Side-chain replacements in an antibody Fv against an Actinomycetes NYN domain-containing protein

The target was this sequence from an Actinomycetes NYN domain-containing protein: MHDHTVQDHTVQVLIDADNLDVPRLRLLIATLEAVPSRDVVIAGVPAALEALDWPPQAQVLPASGWQGADLLLARAYRTDDQPLLLATGDGDFAQLARRHPGTVLVVGGTSSRSRTLTGPRITTTDPAADGGAQLRSWLDRQAML

The starting binder was this antibody Fv: VH: QVQLQESGPGLVKPSETLSLTCTVSGFSMSKYGLHWVRQAPGKGLEWLGVIYNGGRTYYNTPFTSRLTISVDTSKNQFSLKLSSVTAADTAVYYCARGFNYRGFHWGQGTLVTVSS VL: EIVLTQSPDFQSVTPKEKVTITCRASQSVVLNLHWYQQKPDQSPKLLIKHASTLESGIPSRFSGSGSGTDFTLTINSLEAEDAATYYCQQGLNNRFTFGQGTKLEIK

Predicted structure:
Amino acid sequence: MHDHTVQDHTVQVLIDADNLDVPRLRLLIATLEAVPSRDVVIAGVPAALEALDWPPQAQVLPASGWQGADLLLARAYRTDDQPLLLATGDGDFAQLARRHPGTVLVVGGTSSRSRTLTGPRITTTDPAADGGAQLRSWLDRQAML
Amino acid sequence: QVQLQESGPGLVKPSETLSLTCTVSGFSMSKYGLHWVRQAPGKGLEWLGVIYNGGRTYYNTPFTSRLTISVDTSKNQFSLKLSSVTAADTAVYYCARGFNYRGFHWGQGTLVTVSS
Amino acid sequence: EIVLTQSPDFQSVTPKEKVTITCRASQSVVLNLHWYQQKPDQSPKLLIKHASTLESGIPSRFSGSGSGTDFTLTINSLEAEDAATYYCQQGLNNRFTFGQGTKLEIK
């Protein structure tokens, strides 16, 4: 008897492809491919989505003028105590980050900011600043079980 | 150029295991979902399951107890095993590669008949 | 499980007419709905990906529209070679389903 397998400790990943530049997105995606247990949702306009090489099992949600990437990601969010990675590029998810029951990594870019976002479970990182070292370290810590 | 080709026995006896292989070329199996789909004579398409790099599988619910999908990267192949077959499992079986977002590229299909 | 329901099941159509095929999803698939053409004894061929993007090499008489739960495939000025069965497909949450198919016959 075979059942498809979902691991108990799954990192929830929400990526807004419209609010983070392509080099940072490629580094994030490459780093995520090393993490075996994750649920990745990526939203953005079709042109941005076509420019990227996704993990093949990621949920790719094309945004339109009637449903922006932030709305699609908000609907995909699950309230649980699993680790959450937010790569949304701005403060659209600041309240969500503060209220999430588990640990949160916020991945930022060069301009609009969540760098002032703080909390006992919140870490922020810019993967371009250290080649993704902090991002990799945080992900490794979550996958330690 | 992308190619997928199904192979295996065309006739399988009831209660036995149906076993098929898909040989691929022109793409890296690690970058795609590797699917099996079947079509009973005169009927529509029925998705059976997918395997991803790292061995993660998702099976269509009716098949979770009978279906195994596996990969042999050294041979550029992925395989289907469907146990305890009946006449209802008679179909054309397709292998495919694809994603939720970009659709499927299909093999040519192979007919498997389940008969005594 | 997301069920895709196509309409009509069968249609007989005169060449050069416009044909419309619908696909309704039991819950939203956003834009992740694809259309395939299958001719007798052939594998399915991708026509349209993510609701409205025409696959390379597909004639411009084919078009797609819709989002969420309601999708449409349109053939503007039907050709004889368009006699085939058409399927919609989705794969949200890595669980893929097909519509039941729409068979087009040309008189």
């Amino acid at each position: 008897m075979h059942d498809h397998t979902v691991q108990d400790h799954t990192v929830q990943v929400l990526i807004d492809a419209d609010n983070l530049d392509v080099p940072r997105l490629r580094l994030l995606i490459a780093t995520l491919e090393a993490v075996p247990s994750r649920d990745v949702v990526i939203a953005g306009v079709p042109a941005a989505l076509e420019a990227l090489d996704w993990p093949p099992q990621a949920q790719v949600l094309p945004a339109s003028g009637w449903q922006g990437a932030d709305l699609l990601l908000a609907r995909a969010y699950r309230t649980d105590d699993q680790p959450l990675l937010l790569a949304t590029g701005d403060g659209d998810f600041a309240q969500l980050a503060r209220r999430h029951p588990g640990t949160v990594l916020v991945v930022g870019g060069t301009s609009s900011r969540s760098r002032t976002l703080t909390g006992p479970r919140i870490t922020t990182t810019d993967p371009a600043a250290d080649g993704g070292a902090q991002l990799r370290s945080w992900l490794d810590r979550q996958a330690m079980l | 150029q992308v190619q997928l080709q199904e192979s295996g026995p065309g006739l399988v006896k009831p209660s036995e295991t149906l076993s098929l292989t898909c040989t691929v070329s022109g793409f890296s199996m690690s970058k795609y979902g590797l699917h099996w789909v079947r079509q009973a004579p005169g009927k529509g398409l029925e998705w059976l399951g997918v395997i991803y790099n790292g061995g993660r599988t998702y099976y269509n619910t009716p098949f979770t107890s009978r279906l195994t999908i596996s990969v042999d990267t050294s041979k550029n192949q992925f395989s289907l095993k469907l146990s305890s077959v009946t006449a209802a499992d008679t179909a054309v079986y397709y292998c495919a590669r694809g994603f939720n977002y970009r659709g499927f590229h299909w093999g040519q299909g192979t007919l498997v008949t389940v008969s005594s | 499980e997301i069920v895709l329901t196509q309409s009509p099941d069968f249609q007989s159509v005169t060449p050069k007419e416009k044909v419309t095929i619908t696909c309704r999803a039991s819950q939203s698939v956003v834009l992740n709905l694809h259309w395939y053409q299958q001719k007798p004894d052939q594998s399915p061929k991708l026509l349209i990906k993510h609701a409205s993007t025409l696959e390379s090499g597909i004639p411009s008489r084919f078009s797609g529209s819709g989002s969420g739960t309601d999708f449409t495939l349109t053939i503007n000025s039907l050709e004889a070679e368009d006699a085939a069965t058409y399927y919609c497909q989705q794969g949200l949450n890595n669980r893929f389903t097909f519509g039941q198919g729409t068979k087009l016959e040309i008189k």

H: and L: mark the binder's heavy and light chains, and target residues have no prefix. Numbering is sequential along each chain rather than by an antibody scheme. All structures and binding effects here were computed, and none was tested experimentally.

The starting site ran from helical E50 through a loop containing P56 and Q57 into the strand from Q59 to P62. Heavy-chain aromatics covered P56, while the light chain lay mostly along the strand. Each variant was built on the best design so far.

The first variant combined H:S30T, H:K31H and H:G33Y in CDR-H1 with H:Y58H in CDR-H2. The original CDR-H1 residues only grazed P56, as H:Y58 did Q57. Predicted affinity, with the starting design as reference, decreased sharply, and the set was dropped. No reliable pose emerged. A tyrosine may not have fitted where glycine had been, but no replacement could be blamed individually.

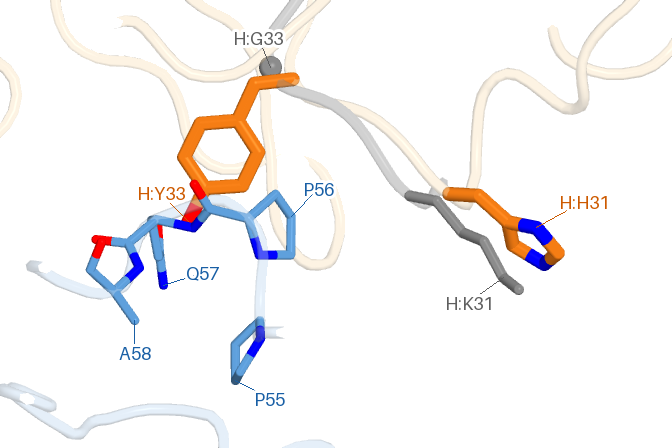
H:G33Y and H:K31H overlaid on the earlier pose near P56 and Q57, with old side chains gray, new ones orange and target residues blue. The close-ups each come from a single predicted structure, whose polar contacts are dashed; the text counts only contacts that most of the models share.

Next came H:S30D, H:Y101T, L:G91H and L:N94W. H:Y101 in CDR-H3 had rested on V60, and L:N94 in CDR-L3 had lain against Q57 and hydrogen-bonded to its backbone. H:S30 and L:G91 had only brushed P56 and Q59, respectively. This variant was predicted to be a far worse binder than the starting design, which stayed in place. It could not be placed on the target with confidence. Disturbing the V60 and Q57 contacts together was one plausible cause.

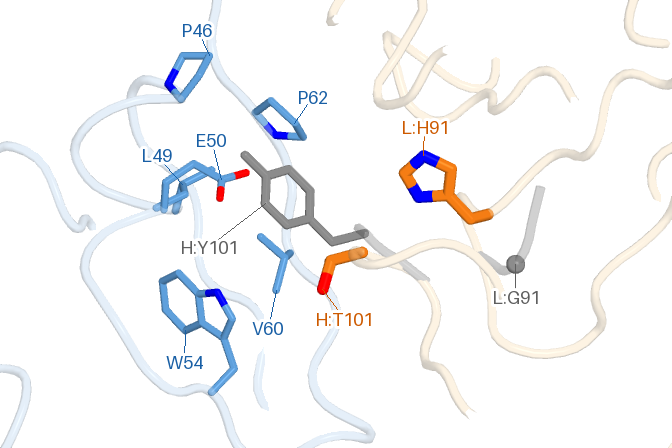
H:Y101T and L:G91H overlaid on the earlier pose near E50, W54, V60 and P62.

H:R56F replaced a CDR-H2 arginine that had made only glancing contact with Q7, S37 and Q57. If I had to sum up its predicted binding in a word, it'd be better, and it was carried forward. The phenylalanine settled against the loop formed by P36, S37 and R38. A flat ring probably suited the proline and the aliphatic stretch of R38, and removing a positive charge beside R38 may also have helped.

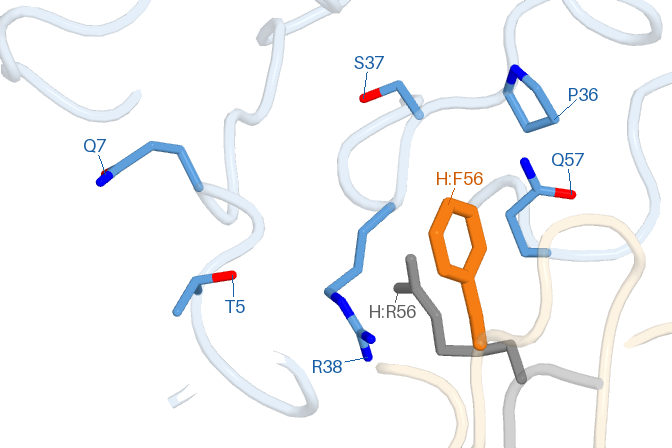
H:R56F with target residues P36, S37, R38 and Q57.

Another variant joined H:Y59R in CDR-H2, H:F99W and H:N100S in CDR-H3, and L:L92F in CDR-L3. Beforehand, H:Y59 had no consistent partner, H:F99 lay on P56, H:N100 hydrogen-bonded to the A58 backbone, and L:L92 by now only skimmed Q59 and L61. The model's output was improved binding, so all four were kept.

H:R59 reached D3 near the target's N terminus, forming a salt bridge and a hydrogen bond through its own backbone. H:W99 stayed on P56, H:S100 preserved the A58 bond, and L:F92 leaned on L61. Elsewhere, H:S30 gained a hydrogen bond to helical E33, and H:K31 came to rest against that residue. Charge pairing and broader aromatic surfaces could both have contributed, but the credit belonged to the set.

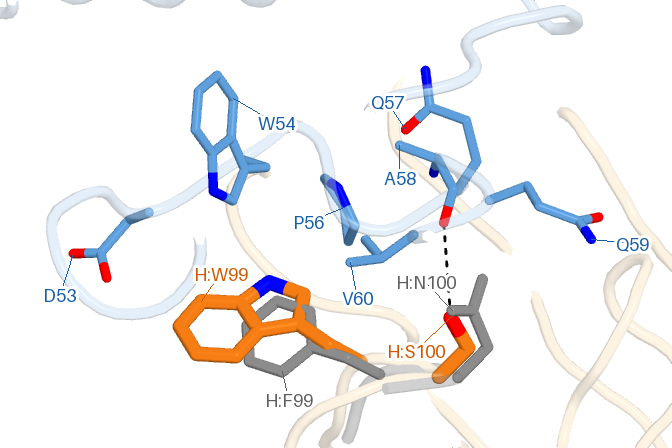
H:N100S and H:F99W with target residues W54, P56, Q57 and A58.

H:W99V put a small branched side chain in place of the indole covering P56. Against the best design so far, this variant lost heavily on predicted affinity and was discarded. There was no trustworthy pose to inspect. Proline rings stack well on aromatic faces, and valine probably could not provide an equivalent surface.

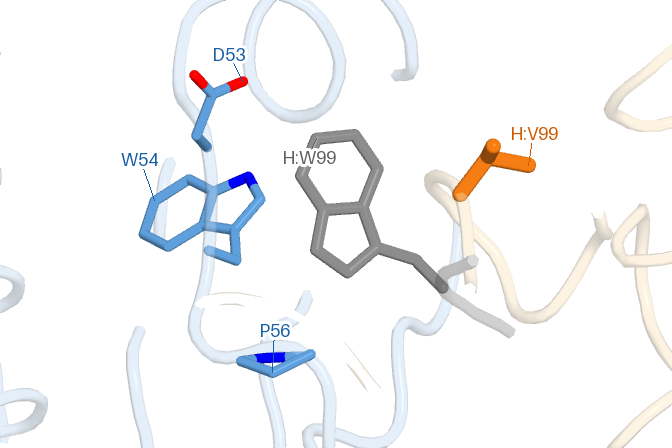
H:W99V overlaid on the earlier pose near D53, W54 and P56.

H:S28A removed the hydroxyl from a CDR-H1 serine with no lasting target contact. Afterward, the binder was predicted to hold on about as tightly as the best design so far, and serine was retained. Alanine found no partner either, which suggested that this position lay outside the working interface.

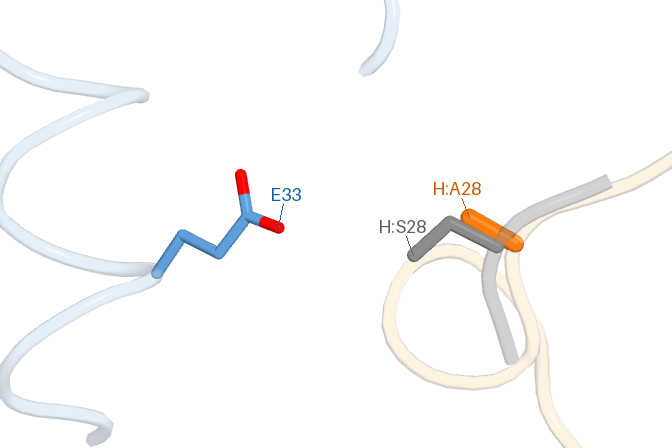
H:S28A with target residue E33.

H:W99N exchanged the tryptophan on P56 for a small polar amide. Computed affinity decreased relative to the best design so far, so tryptophan stayed. Asparagine hydrogen-bonded to the P56 backbone instead of packing against the residue. The E33 contacts of H:S30 and H:K31 disappeared, as did a bond from H:N53 to the E33 backbone. Together with the valine result, this suggested that a broad ring here both covered P56 and helped position the neighboring loops.

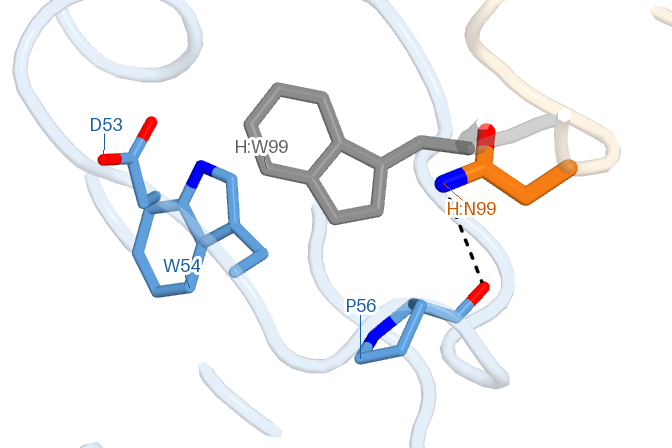
H:W99N with target residues D53, W54 and P56.

The next variant paired two reversions, H:F56R and H:R59Y, with H:W99R and H:S100T. The outgoing residues had engaged the P36 to R38 loop plus Q57, then D3, P56 and the A58 backbone, in that order. It was modeled as a far worse binder than the best design so far and was not kept.

H:R56 made only slight contact, H:Y59 let go of D3, and the E33 contacts vanished again. Yet H:R99 lay against P56 and formed a salt bridge with D53, while H:T100 kept the A58 bond and touched Q57. Those additions apparently could not offset losses spread across the heavy chain.

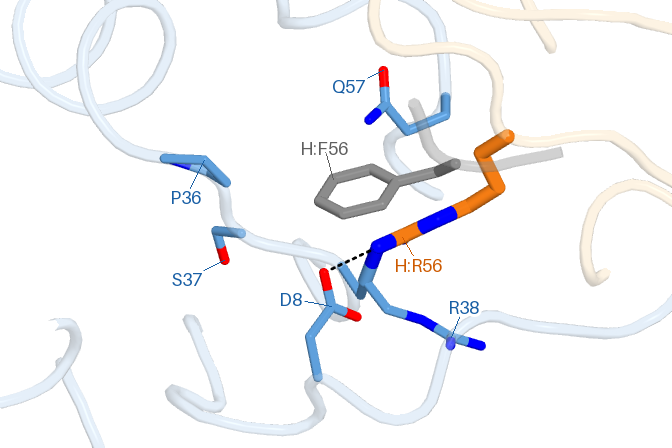
H:F56R with target residues P36, S37, R38 and Q57.

H:Y52L replaced the CDR-H2 tyrosine lying across P56 and Q57. In a word, predicted binding was worse, and tyrosine remained. Leucine touched the same residues, although L:H50 stopped packing against E50. The local contacts did not explain the drop; perhaps a flat ring matched this loop better than a branched chain.

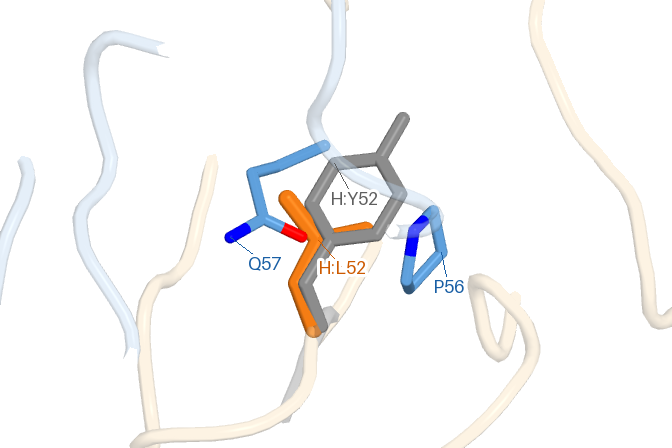
H:Y52L with target residues P56 and Q57.

In CDR-L2, L:H50N changed a histidine that had pressed against E50 and hydrogen-bonded to it. The model returned improved binding, making this the best design so far. Asparagine hardly reached E50, and L:N32 lost its bond to the V60 backbone, but H:S100 gained a backbone-to-backbone hydrogen bond with P56. The smaller residue may have let CDR-H3 sit more favorably, though the contacts alone did not clearly account for the gain.

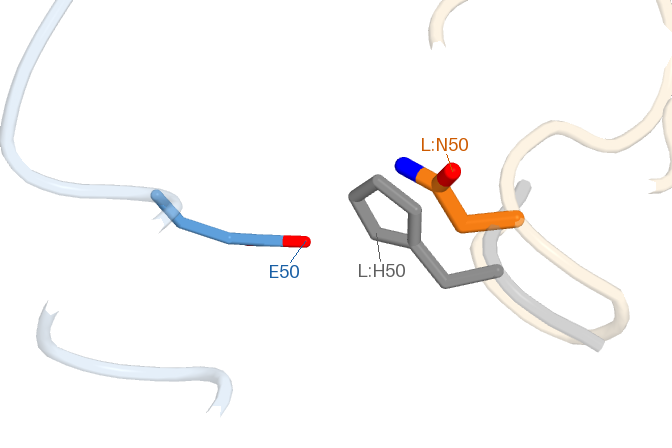
L:H50N with target residue E50.

H:N53R put a long, positive side chain where a CDR-H2 asparagine had hydrogen-bonded to the E33 backbone. Against the best design so far, it lost on computed affinity and was set aside. Arginine lay against E33 without forming a salt bridge. H:S30 and H:K31 lost their hold on E33, including a salt bridge that the lysine had by then acquired, while the bond from L:N32 to V60 returned. The bulky newcomer probably displaced partners that already suited the glutamate.

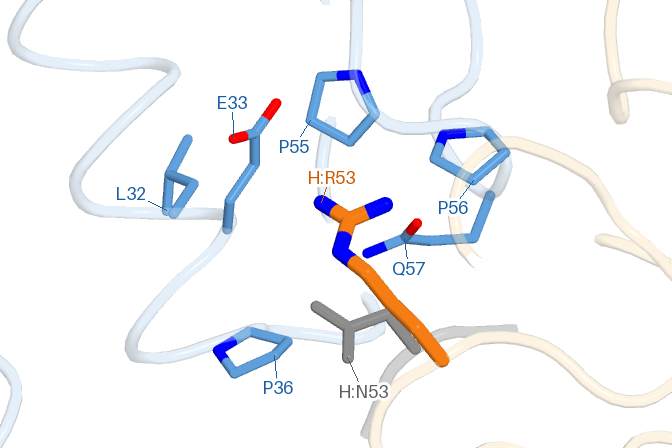
H:N53R with target residues E33, P36 and P56.

H:K31S shortened the lysine that had packed against E33 and paired with its charge. After this replacement, the binder was expected to hold the target more loosely than the best design so far, so lysine stayed. Serine did hydrogen-bond to E33, but a short neutral side chain likely could not make up for the lost charge and packing.

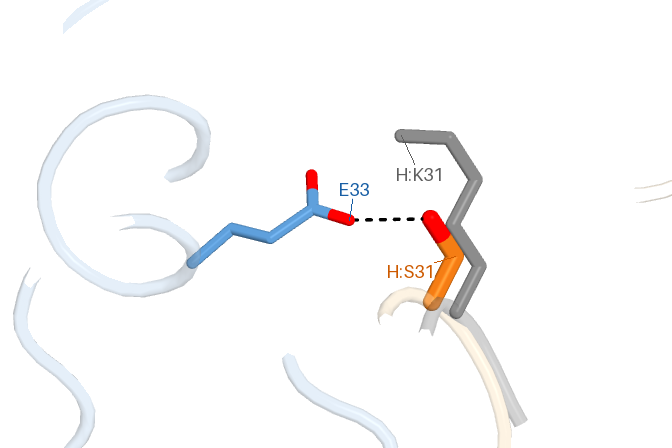
H:K31S with target residue E33.

H:T57E introduced a negative charge at a CDR-H2 position on the fringe of D3 and R38. Predicted affinity was roughly maintained relative to the best design so far, and the replacement was not adopted. Glutamate only brushed R38 and formed no salt bridge, so simply being near an opposite charge seemed to offer little.

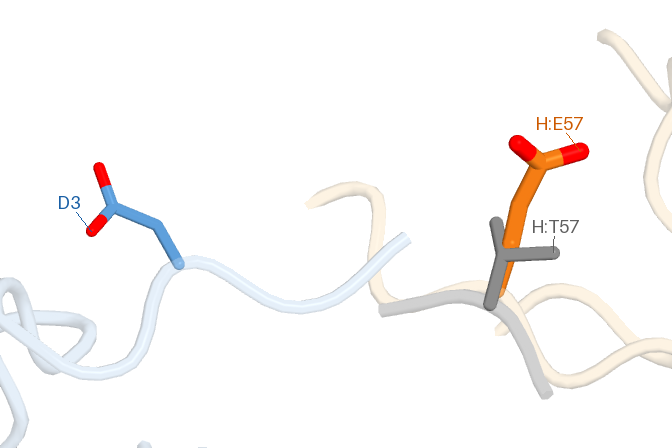
H:T57E with target residue D3.

H:G54Y added a large ring at a CDR-H2 glycine that had scarcely touched P36. The variant was a worse predicted binder than the best design so far, and glycine was retained. Tyrosine packed against P36 and bonded to the E33 backbone, and L:N32 regained its V60 bond. However, H:S30, H:K31 and H:N53 all lost contacts with E33. As at the adjacent position, extra bulk appeared to disrupt more than it added.

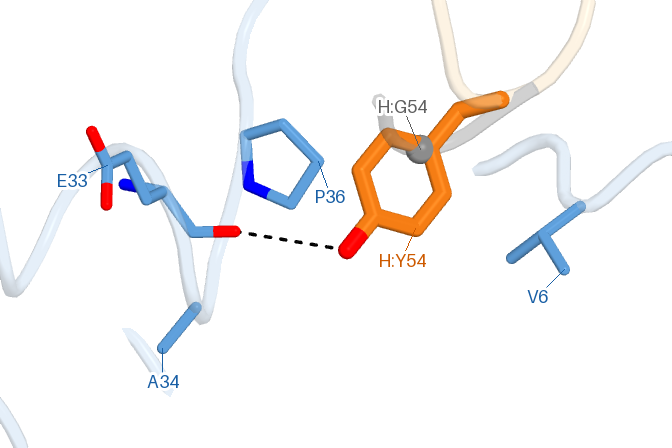
H:G54Y with target residues E33, A34 and P36.

H:Y52L was then tried with L:N50 present, again replacing the ring on P56 and Q57. My one-word summary of the prediction would be worse, and tyrosine stayed. Leucine still touched both residues and the L:N32 bond to V60 returned, but H:S30 and H:K31 lost contacts with E33, and H:S100 lost its backbone bond to P56. A drop in both backgrounds suggested that the tyrosine's shape helped seat the wider interface.

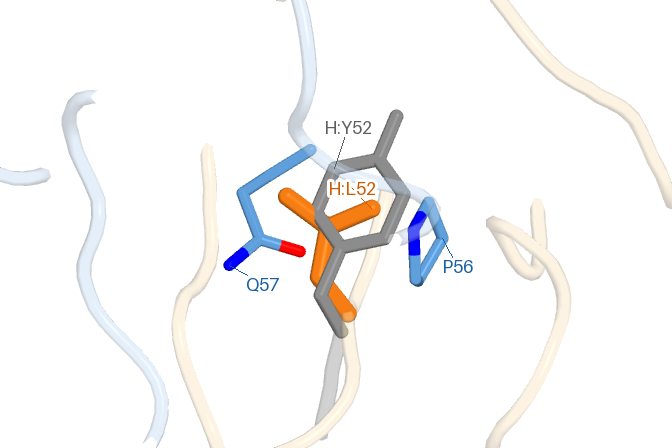
H:Y52L in the L:N50 background, with target residues P56 and Q57.

The best design overall carried H:R56F, H:Y59R, H:F99W, H:N100S, L:H50N and L:L92F. It was predicted to bind far better than the start, with a confidently modeled interface.

Its sequence was: VH: QVQLQESGPGLVKPSETLSLTCTVSGFSMSKYGLHWVRQAPGKGLEWLGVIYNGGFTYRNTPFTSRLTISVDTSKNQFSLKLSSVTAADTAVYYCARGWSYRGFHWGQGTLVTVSS VL: EIVLTQSPDFQSVTPKEKVTITCRASQSVVLNLHWYQQKPDQSPKLLIKNASTLESGIPSRFSGSGSGTDFTLTINSLEAEDAATYYCQQGFNNRFTFGQGTKLEIK

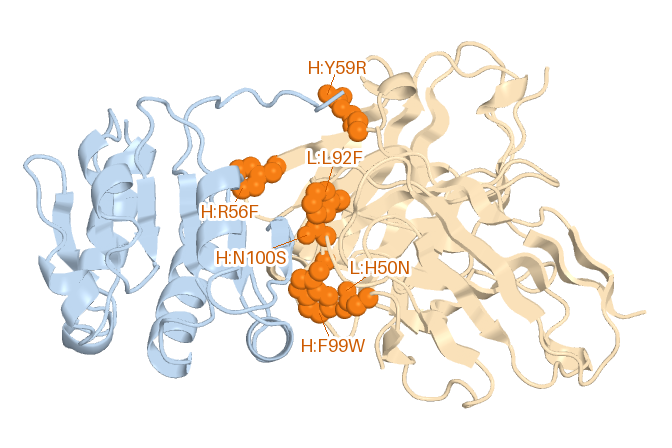
The final complex, with the target pale blue, the binder pale orange and side chains that differ from the start as orange spheres.

For this target, the predictions favored aromatic faces on the proline-containing loops: H:Y52 and H:W99 at P56, and H:F56 along P36 to R38. At E33, they favored positive H:K31 supported by the small polar H:S30 and H:N53, with glycine left at H:G54. Asparagine was preferred to histidine at L:N50. H:R59 on D3, H:S100 on the P56 and A58 backbone, and L:F92 on L61 belonged to a favored set but were never tested singly. The rest of the modeled interface included H:Y101 on W54 and V60, H:R102 paired with D53, hydrophobic L:V30 and L:L31 on P62, and hydrogen bonds from L:N93 and L:N94 to Q59 and Q57.

The predictions argued against trading the rings on P56 for aliphatic or polar side chains, removing the charge at H:K31, or crowding E33 with bulky CDR-H2 residues. Variants that gained a local contact while disturbing the network around E33 consistently came out with weaker predicted binding.